The starting design is a nanobody modelled against a UPF0033 domain-containing protein from Gammaproteobacteria, with its CDR3 running alongside a target strand.

Target: MSQDITDATNPAVFIDAKGLKCPMPVIKLQQAIRTQPNGQVVAIECTDLSAEKDIGSWCRVNKHEFIKVESCDFGIICWVKVIKLTAP

Starting nanobody: EVQLVESGGGVVQPGGSLRLSCAASGFTRPIDTMYWYRQAAGIERELIASISYGGTPRYVDSVKGRFTISRDNSENTMYLQMNSLRAEDTGLYYCAAISPIEGLPGIYLMYWGQGTLVTVSS

Here is the predicted structure of the unmutated complex.
Amino acid sequence: MSQDITDATNPAVFIDAKGLKCPMPVIKLQQAIRTQPNGQVVAIECTDLSAEKDIGSWCRVNKHEFIKVESCDFGIICWVKVIKLTAP
Amino acid sequence: EVQLVESGGGVVQPGGSLRLSCAASGFTRPIDTMYWYRQAAGIERELIASISYGGTPRYVDSVKGRFTISRDNSENTMYLQMNSLRAEDTGLYYCAAISPIEGLPGIYLMYWGQGTLVTVSS
């Protein structure tokens, strides 16, 4: 079956962006991704619901994969897979 | 070695109750938010509840009012009290937790447990 993002030996990077408004969630995501290798799963938790659209658009422009969004009380978690264009 | 170990799963009749536990060990830094996820057969894993370090719970609509998340920071343990269980609650229940990365404010690593099986059937 597909790759398990729950592997305890390969944890996701998680970014706390609660309370931040546009454009700050995208800025934090961009900063965190700078040092991440190709394939790294990154999650970002936001209370500004417009962040889903902003993160999705940023991922599309920068050619990262927007995996999904999860909703809970008063917020969202966006899941992204880092894609970096380097030859194998 | 960071580990999250879930327990308390089992077989229960509809309308019944179960209490899940997630014991955390091997963390060198305080555990921030902890989460419960579940995965039913043929469905992707879904968030169902979370609880902050300070004890603030959050729920998705499908479990609100039936499930109660709690944590004991002195024991590094999280609990999920599941009441009024339904057949659609059947699935593998996973614990997740985030812990800070030194030198990177607001950025964490998220770790997962192996899951505990909950079966609701008559």

Numbering is sequential along each chain and follows no antibody scheme. In CDR3, Gly106, Tyr108 and Met110 pair backbone to backbone with target Asp16, Phe14 and Ala12, while binder Tyr35, Ile98, Tyr108 and Met110 gather around the Phe14 ring. CDR2 reaches target Glu45 and Asp73, and the framework meets target Thr6, Glu70 and Asp73. Every structure and effect here comes from computational prediction of the interface, not from measurement.

## Position 108

The swap p.Tyr108Val replaces the ring lying against target Phe14 with a short, branched side chain. Predicted binding is greatly reduced, and the starting design remains the baseline. No reliable complex emerges, so lost packing is only a possible cause.

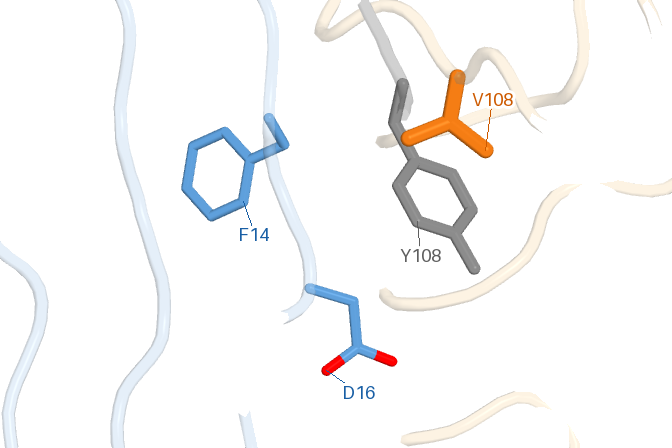
The p.Tyr108Val swap, old side chain gray and new orange, with target Phe14 and Asp16 in blue. Here and below, any dashes link polar atoms that lie close in one sampled model; the description keeps to bonds found in a majority of the models.

## Position 58

Binder Arg58 forms a salt bridge with target Glu45, which p.Arg58Ala removes. Predicted binding is improved, and this becomes the baseline. Ala58 rests against target Phe74, and binder Leu47 gains contact with Cys72 and Phe74. A small residue probably lets these nonpolar surfaces close together.

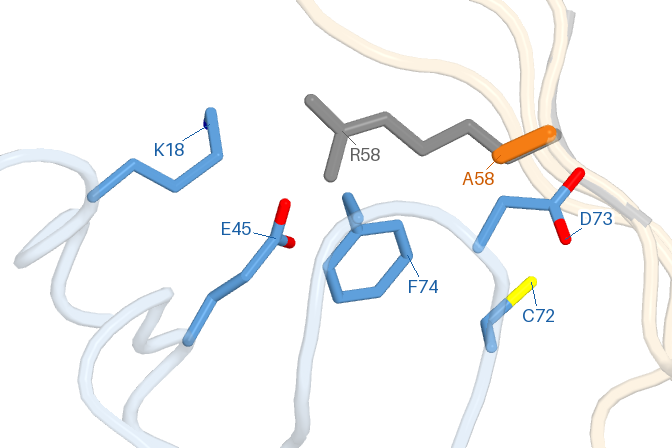
The p.Arg58Ala swap with target Glu45, Cys72 and Phe74.

## Position 59

With p.Tyr59Phe, a residue whose backbone hydrogen-bonds to target Asp73 loses its hydroxyl. Predicted binding is essentially unchanged, and the swap is not kept. The bonds persist, as suits main-chain contacts that need no hydroxyl.

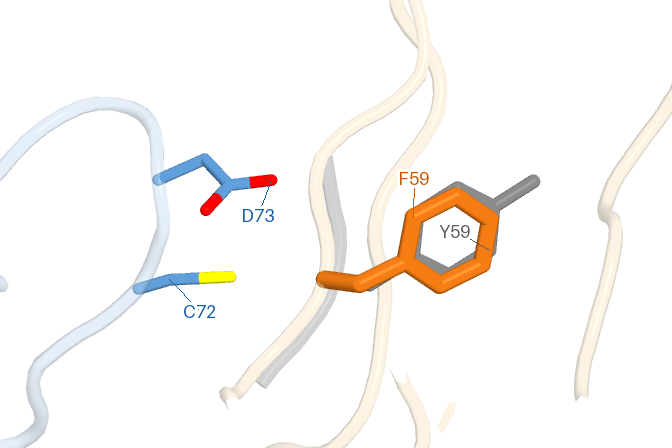
The p.Tyr59Phe swap with target Cys72 and Asp73.

## Positions 106, 108 and 111

The mutant p.Gly106Ala/p.Tyr108Thr/p.Tyr111Ala alters residues touching target Asp16, Phe14 and Pro11. It is expected to reduce affinity sharply and is dropped. Its placement is uncertain; removing both rings may leave CDR3 too little packing surface.

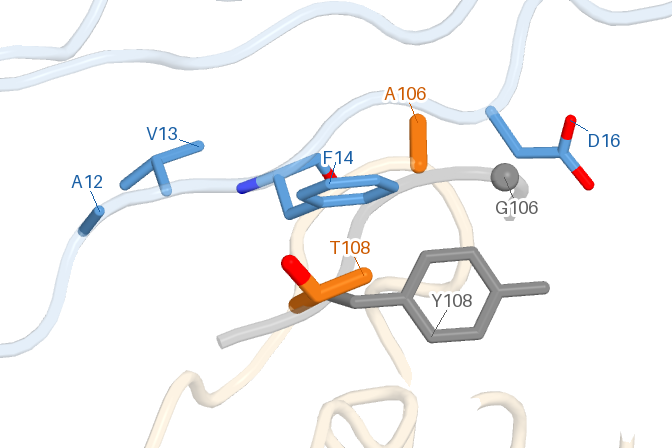
The p.Tyr108Thr/p.Gly106Ala swaps overlaid on the baseline pose, with target Phe14 and Asp16.

## Position 108 again

Binder Tyr108 now lies against target Phe14 and Asp16, and p.Tyr108Arg makes it flexible and positive. Predicted binding is greatly reduced, so the baseline stands. Arg108 keeps the backbone bond to Phe14 but not the packing, and binder Leu47 loses target Phe74. In this background, apparently nothing compensates for the ring.

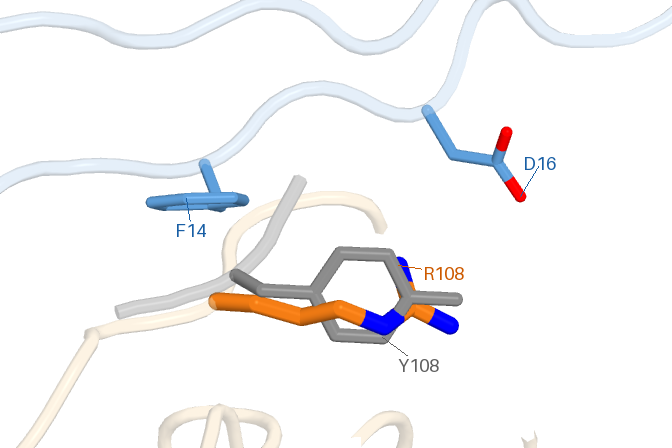
The p.Tyr108Arg swap with target Phe14 and Asp16.

## Positions 59, 104 and 107

In p.Tyr59Phe/p.Leu104Arg/p.Ile107Leu, the earlier swap beside target Asp73 joins changes to Leu104, which has no stable partner, and Ile107, which touches target Ala32. Predicted binding is improved, and all three carry forward. Arg104 hydrogen-bonds to target Thr35, Leu107 settles against Val13, and binder Glu44 gains a salt bridge to target Lys68. Since Phe59 alone is neutral, the CDR3 pair probably helps, with arginine reaching a polar helix residue and leucine covering a nonpolar one on the strand.

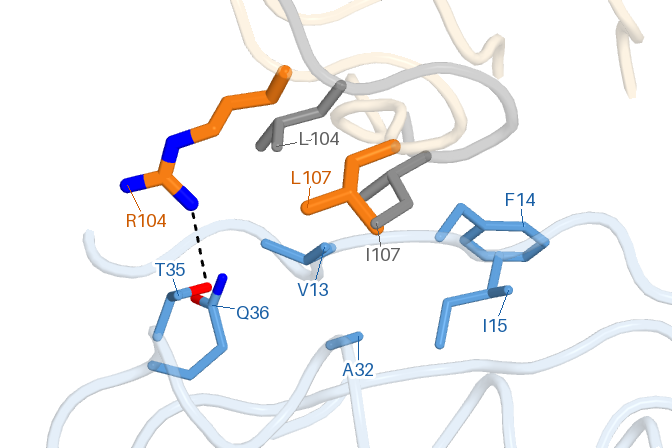
The p.Ile107Leu/p.Leu104Arg swaps with target Val13, Ala32 and Thr35.

## Positions 58, 109 and 110

Next, p.Ala58Tyr/p.Leu109Trp/p.Met110Ile enlarges the residues on target Phe74 and Pro11 and replaces the methionine spanning Phe14 and Trp79. A large loss of affinity is expected, and none is kept. The complex cannot be placed reliably, but the bulkier rings or isoleucine's branching could crowd the interface.

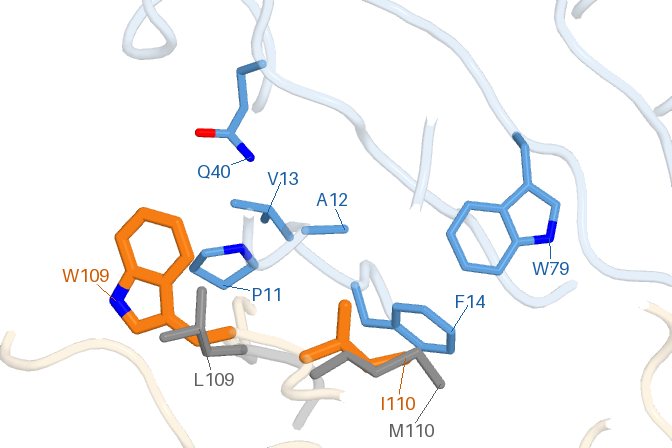
The p.Met110Ile/p.Leu109Trp swaps with target Pro11, Phe14 and Trp79.

## Positions 58, 59 and 99

The mutant p.Ala58Arg/p.Phe59Tyr/p.Ser99Thr reverts the residues contacting target Phe74 and Asp73 and changes Ser99, which lacks a consistent contact. Predicted binding is reduced, and the baseline holds. Arg58 touches Asp73 and Phe74, but Tyr59 loses its bond to the Asp73 backbone, and binder Glu44 parts from target Lys68. Added packing elsewhere seems insufficient to offset this.

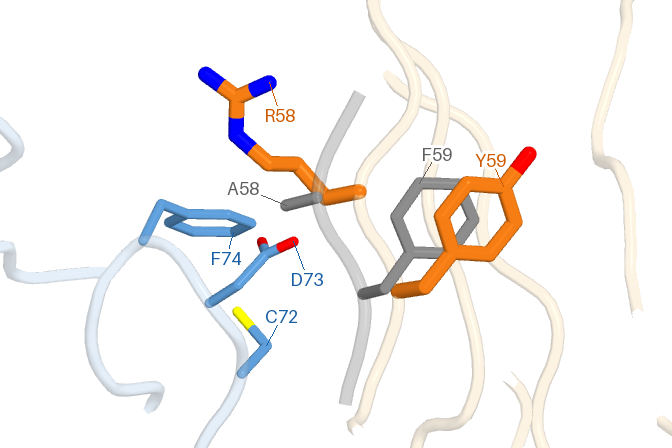
The p.Ala58Arg/p.Phe59Tyr swaps with target Asp73 and Phe74.

## Positions 50, 59 and 106

Binder Ser50 grazes target Phe74, Phe59 bonds to Asp73, and Gly106 now only brushes Phe14 through Asp16. Enlarging all three with p.Ser50Ile/p.Phe59Trp/p.Gly106Met is expected to reduce affinity severely, and the mutant is discarded. Crowding is plausible, though no trustworthy structure shows it.

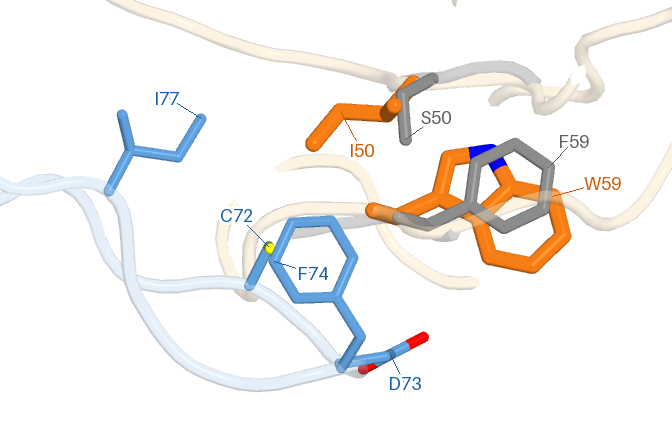
The p.Phe59Trp/p.Ser50Ile swaps with target Asp73, Phe74 and Ile77.

## Positions 50, 101 and 108

The swaps p.Ser50Gly/p.Ile101Glu/p.Tyr108Arg affect light contacts with target Phe74 and Val13, and the ring on Phe14. Predicted binding is greatly reduced, so they are set aside. The binding geometry is unresolved, but the result echoes Arg108 alone, and a charge near nonpolar Val13 may add to the cost.

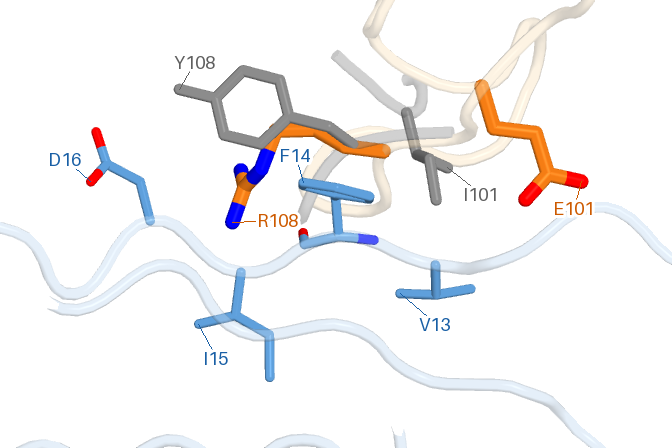
The p.Tyr108Arg/p.Ile101Glu swaps overlaid on the baseline pose, with target Val13 and Phe14.

## Positions 50, 98 and 109

With p.Ser50Asp/p.Ile98Leu/p.Leu109Val, the serine near target Phe74 turns acidic, and the side chains against Phe14 and Pro11 change shape. Predicted binding is far weaker, and the baseline stays. No convincing arrangement results; a partly buried charge or poorer nonpolar fit could be responsible.

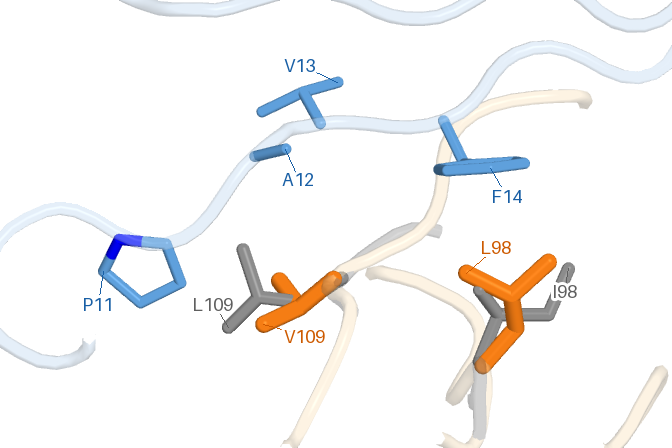
The p.Leu109Val/p.Ile98Leu swaps overlaid on the baseline pose, with target Pro11 and Phe14.

## Positions 35, 104 and 108

Here p.Tyr35Ile/p.Arg104Leu/p.Tyr108Ile takes both tyrosines off target Phe14 and removes the groups bonding to target Glu45 and Thr35. This is expected to reduce affinity greatly and is not kept. Without a dependable structure, the polar and packing losses cannot be told apart.

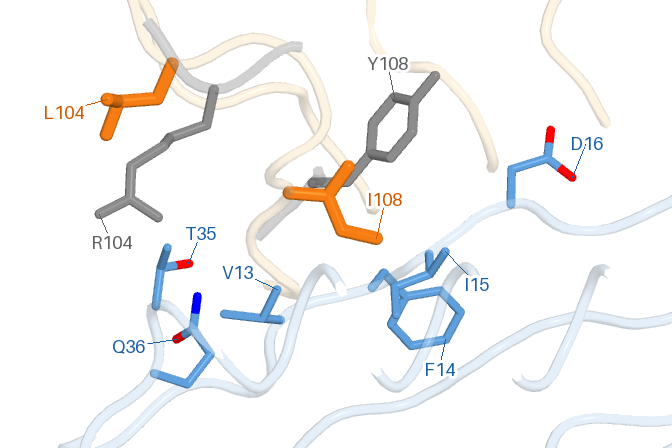
The p.Tyr108Ile/p.Arg104Leu swaps overlaid on the baseline pose, with target Phe14 and Thr35.

## Positions 58, 59 and 107

The mutant p.Ala58Asn/p.Phe59Tyr/p.Leu107Ile changes the partners of target Phe74, Asp73 and Val13. Predicted binding is reduced, leaving the baseline in place. Asn58 adds a hydrogen bond to the Phe74 backbone, but Ile107 only skims Val13, and binder Glu44 loses target Lys68. Leucine's shape may suit Val13 better.

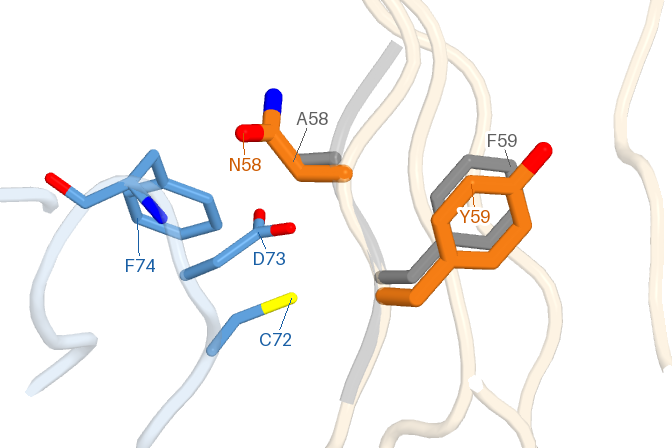
The p.Ala58Asn/p.Phe59Tyr swaps with target Asp73 and Phe74.

## Positions 50, 107 and 108

In p.Ser50Ile/p.Leu107Phe/p.Tyr108Phe, the residues by target Phe74 and Val13 grow, and the ring on Phe14 loses its hydroxyl. Predicted binding is sharply reduced, and the mutant is dropped. Its docking is uncertain, but keeping a ring at 108 evidently does not suffice.

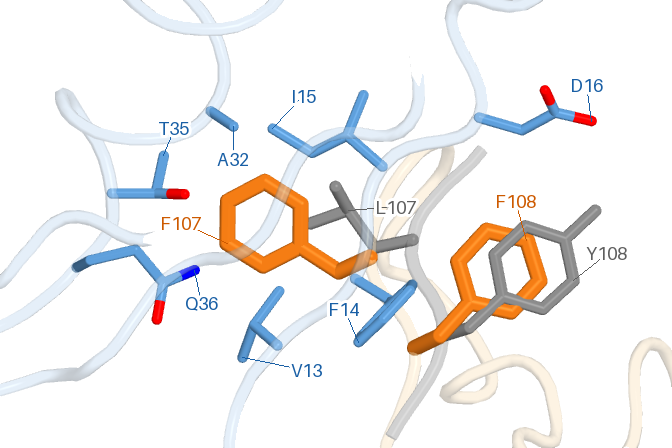
The p.Tyr108Phe/p.Leu107Phe swaps overlaid on the baseline pose, with target Val13 and Phe14.

## Positions 59, 101 and 107

The swaps p.Phe59Val/p.Ile101Leu/p.Leu107Val alter the residue bonded to target Asp73 and the pair beside Val13. They are expected to reduce affinity markedly and go no further. No credible complex explains why, although valine at 107 may be too short to reach Val13.

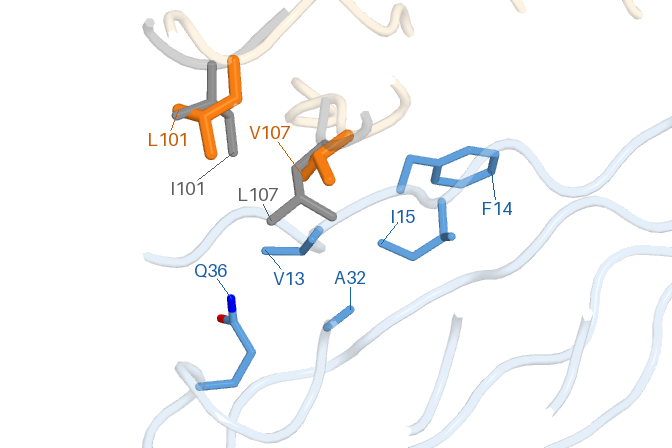
The p.Leu107Val/p.Ile101Leu swaps with target Val13 and Ala32.

## Positions 102, 106 and 108

Binder Glu102 has no lasting target contact, Gly106 skims Phe14 through Asp16, and Tyr108 leans on Phe14. With p.Glu102Lys/p.Gly106Asp/p.Tyr108Arg, predicted binding is improved, giving a new baseline. Lys102 remains unengaged, Asp106 grazes target Phe14, and Arg108 keeps just the backbone bond. Binder Tyr35 loses its Phe14 packing, and binder Arg45 its bond to target Lys68.

These contacts do not explain the gain. Arg108 alone is costly in an earlier background, so context seems to matter; perhaps nearby Asp106 balances its charge and steadies the loop.

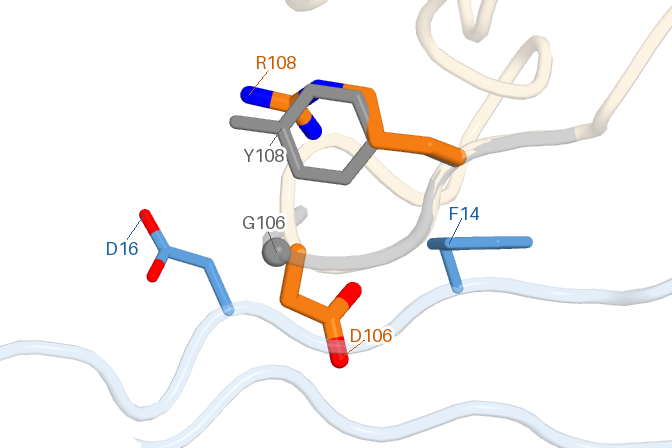
The p.Tyr108Arg/p.Gly106Asp swaps with target Phe14 and Asp16.

## Positions 35, 108 and 109

The mutant p.Tyr35Asn/p.Arg108Gln/p.Leu109Tyr changes residues that bond to target Glu45, pair with Phe14 and cover Pro11. Predicted binding is greatly reduced, and the baseline is retained. The complex is poorly defined; asparagine may fall short of Glu45, or tyrosine may crowd Pro11.

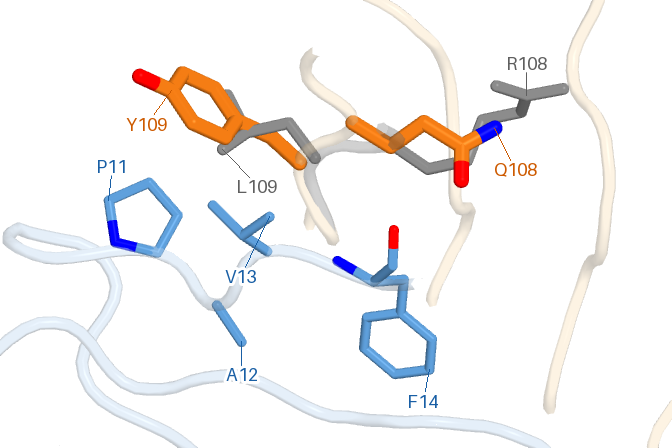
The p.Arg108Gln/p.Leu109Tyr swaps overlaid on the baseline pose, with target Pro11 and Phe14.

## The resulting design and what the target favors

The best design carries p.Arg58Ala/p.Tyr59Phe/p.Glu102Lys/p.Leu104Arg/p.Gly106Asp/p.Ile107Leu/p.Tyr108Arg. Its interface is confidently modelled, and predicted binding is greatly improved over the start.

Final nanobody: EVQLVESGGGVVQPGGSLRLSCAASGFTRPIDTMYWYRQAAGIERELIASISYGGTPAFVDSVKGRFTISRDNSENTMYLQMNSLRAEDTGLYYCAAISPIKGRPDLRLMYWGQGTLVTVSS

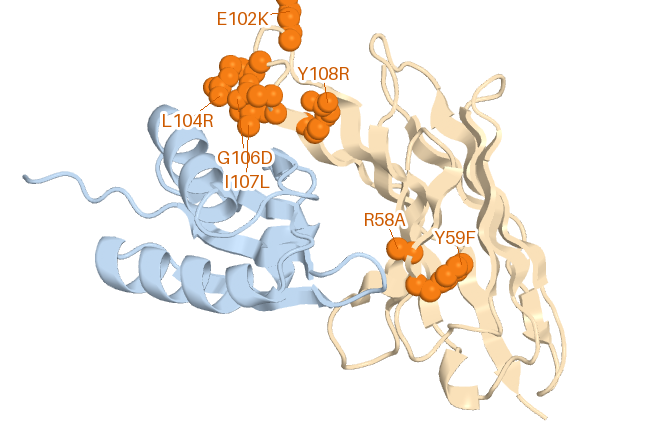
The final complex, target pale blue and binder pale orange, with side chains that differ from the start as orange spheres.

The predictions favor a binder that pairs its backbone with target Ala12 and Phe14 through positions 110 and 108, and with Asp73 through position 59. Around these anchors they favor moderately sized nonpolar side chains: binder Ile98 and Met110 on Phe14, Ile101 and Leu107 on Val13, and Leu109 on Pro11. A small alanine at 58, against target Phe74, is the only gain traced to a single swap. Polar contacts complete the modelled interface, with binder Tyr35, Tyr37, Glu44, Lys64 and Arg104 meeting target Glu45, Glu70, Lys68, Asp73 and Thr35, respectively.

Position 59 accepts tyrosine or phenylalanine, while 108 favors tyrosine unless arginine comes with Asp106 and Lys102. The predictions argue against beta-branched residues at 108, larger residues at 58, and replacing Ser50, Leu107 or Leu109, although most of that evidence comes from combined swaps.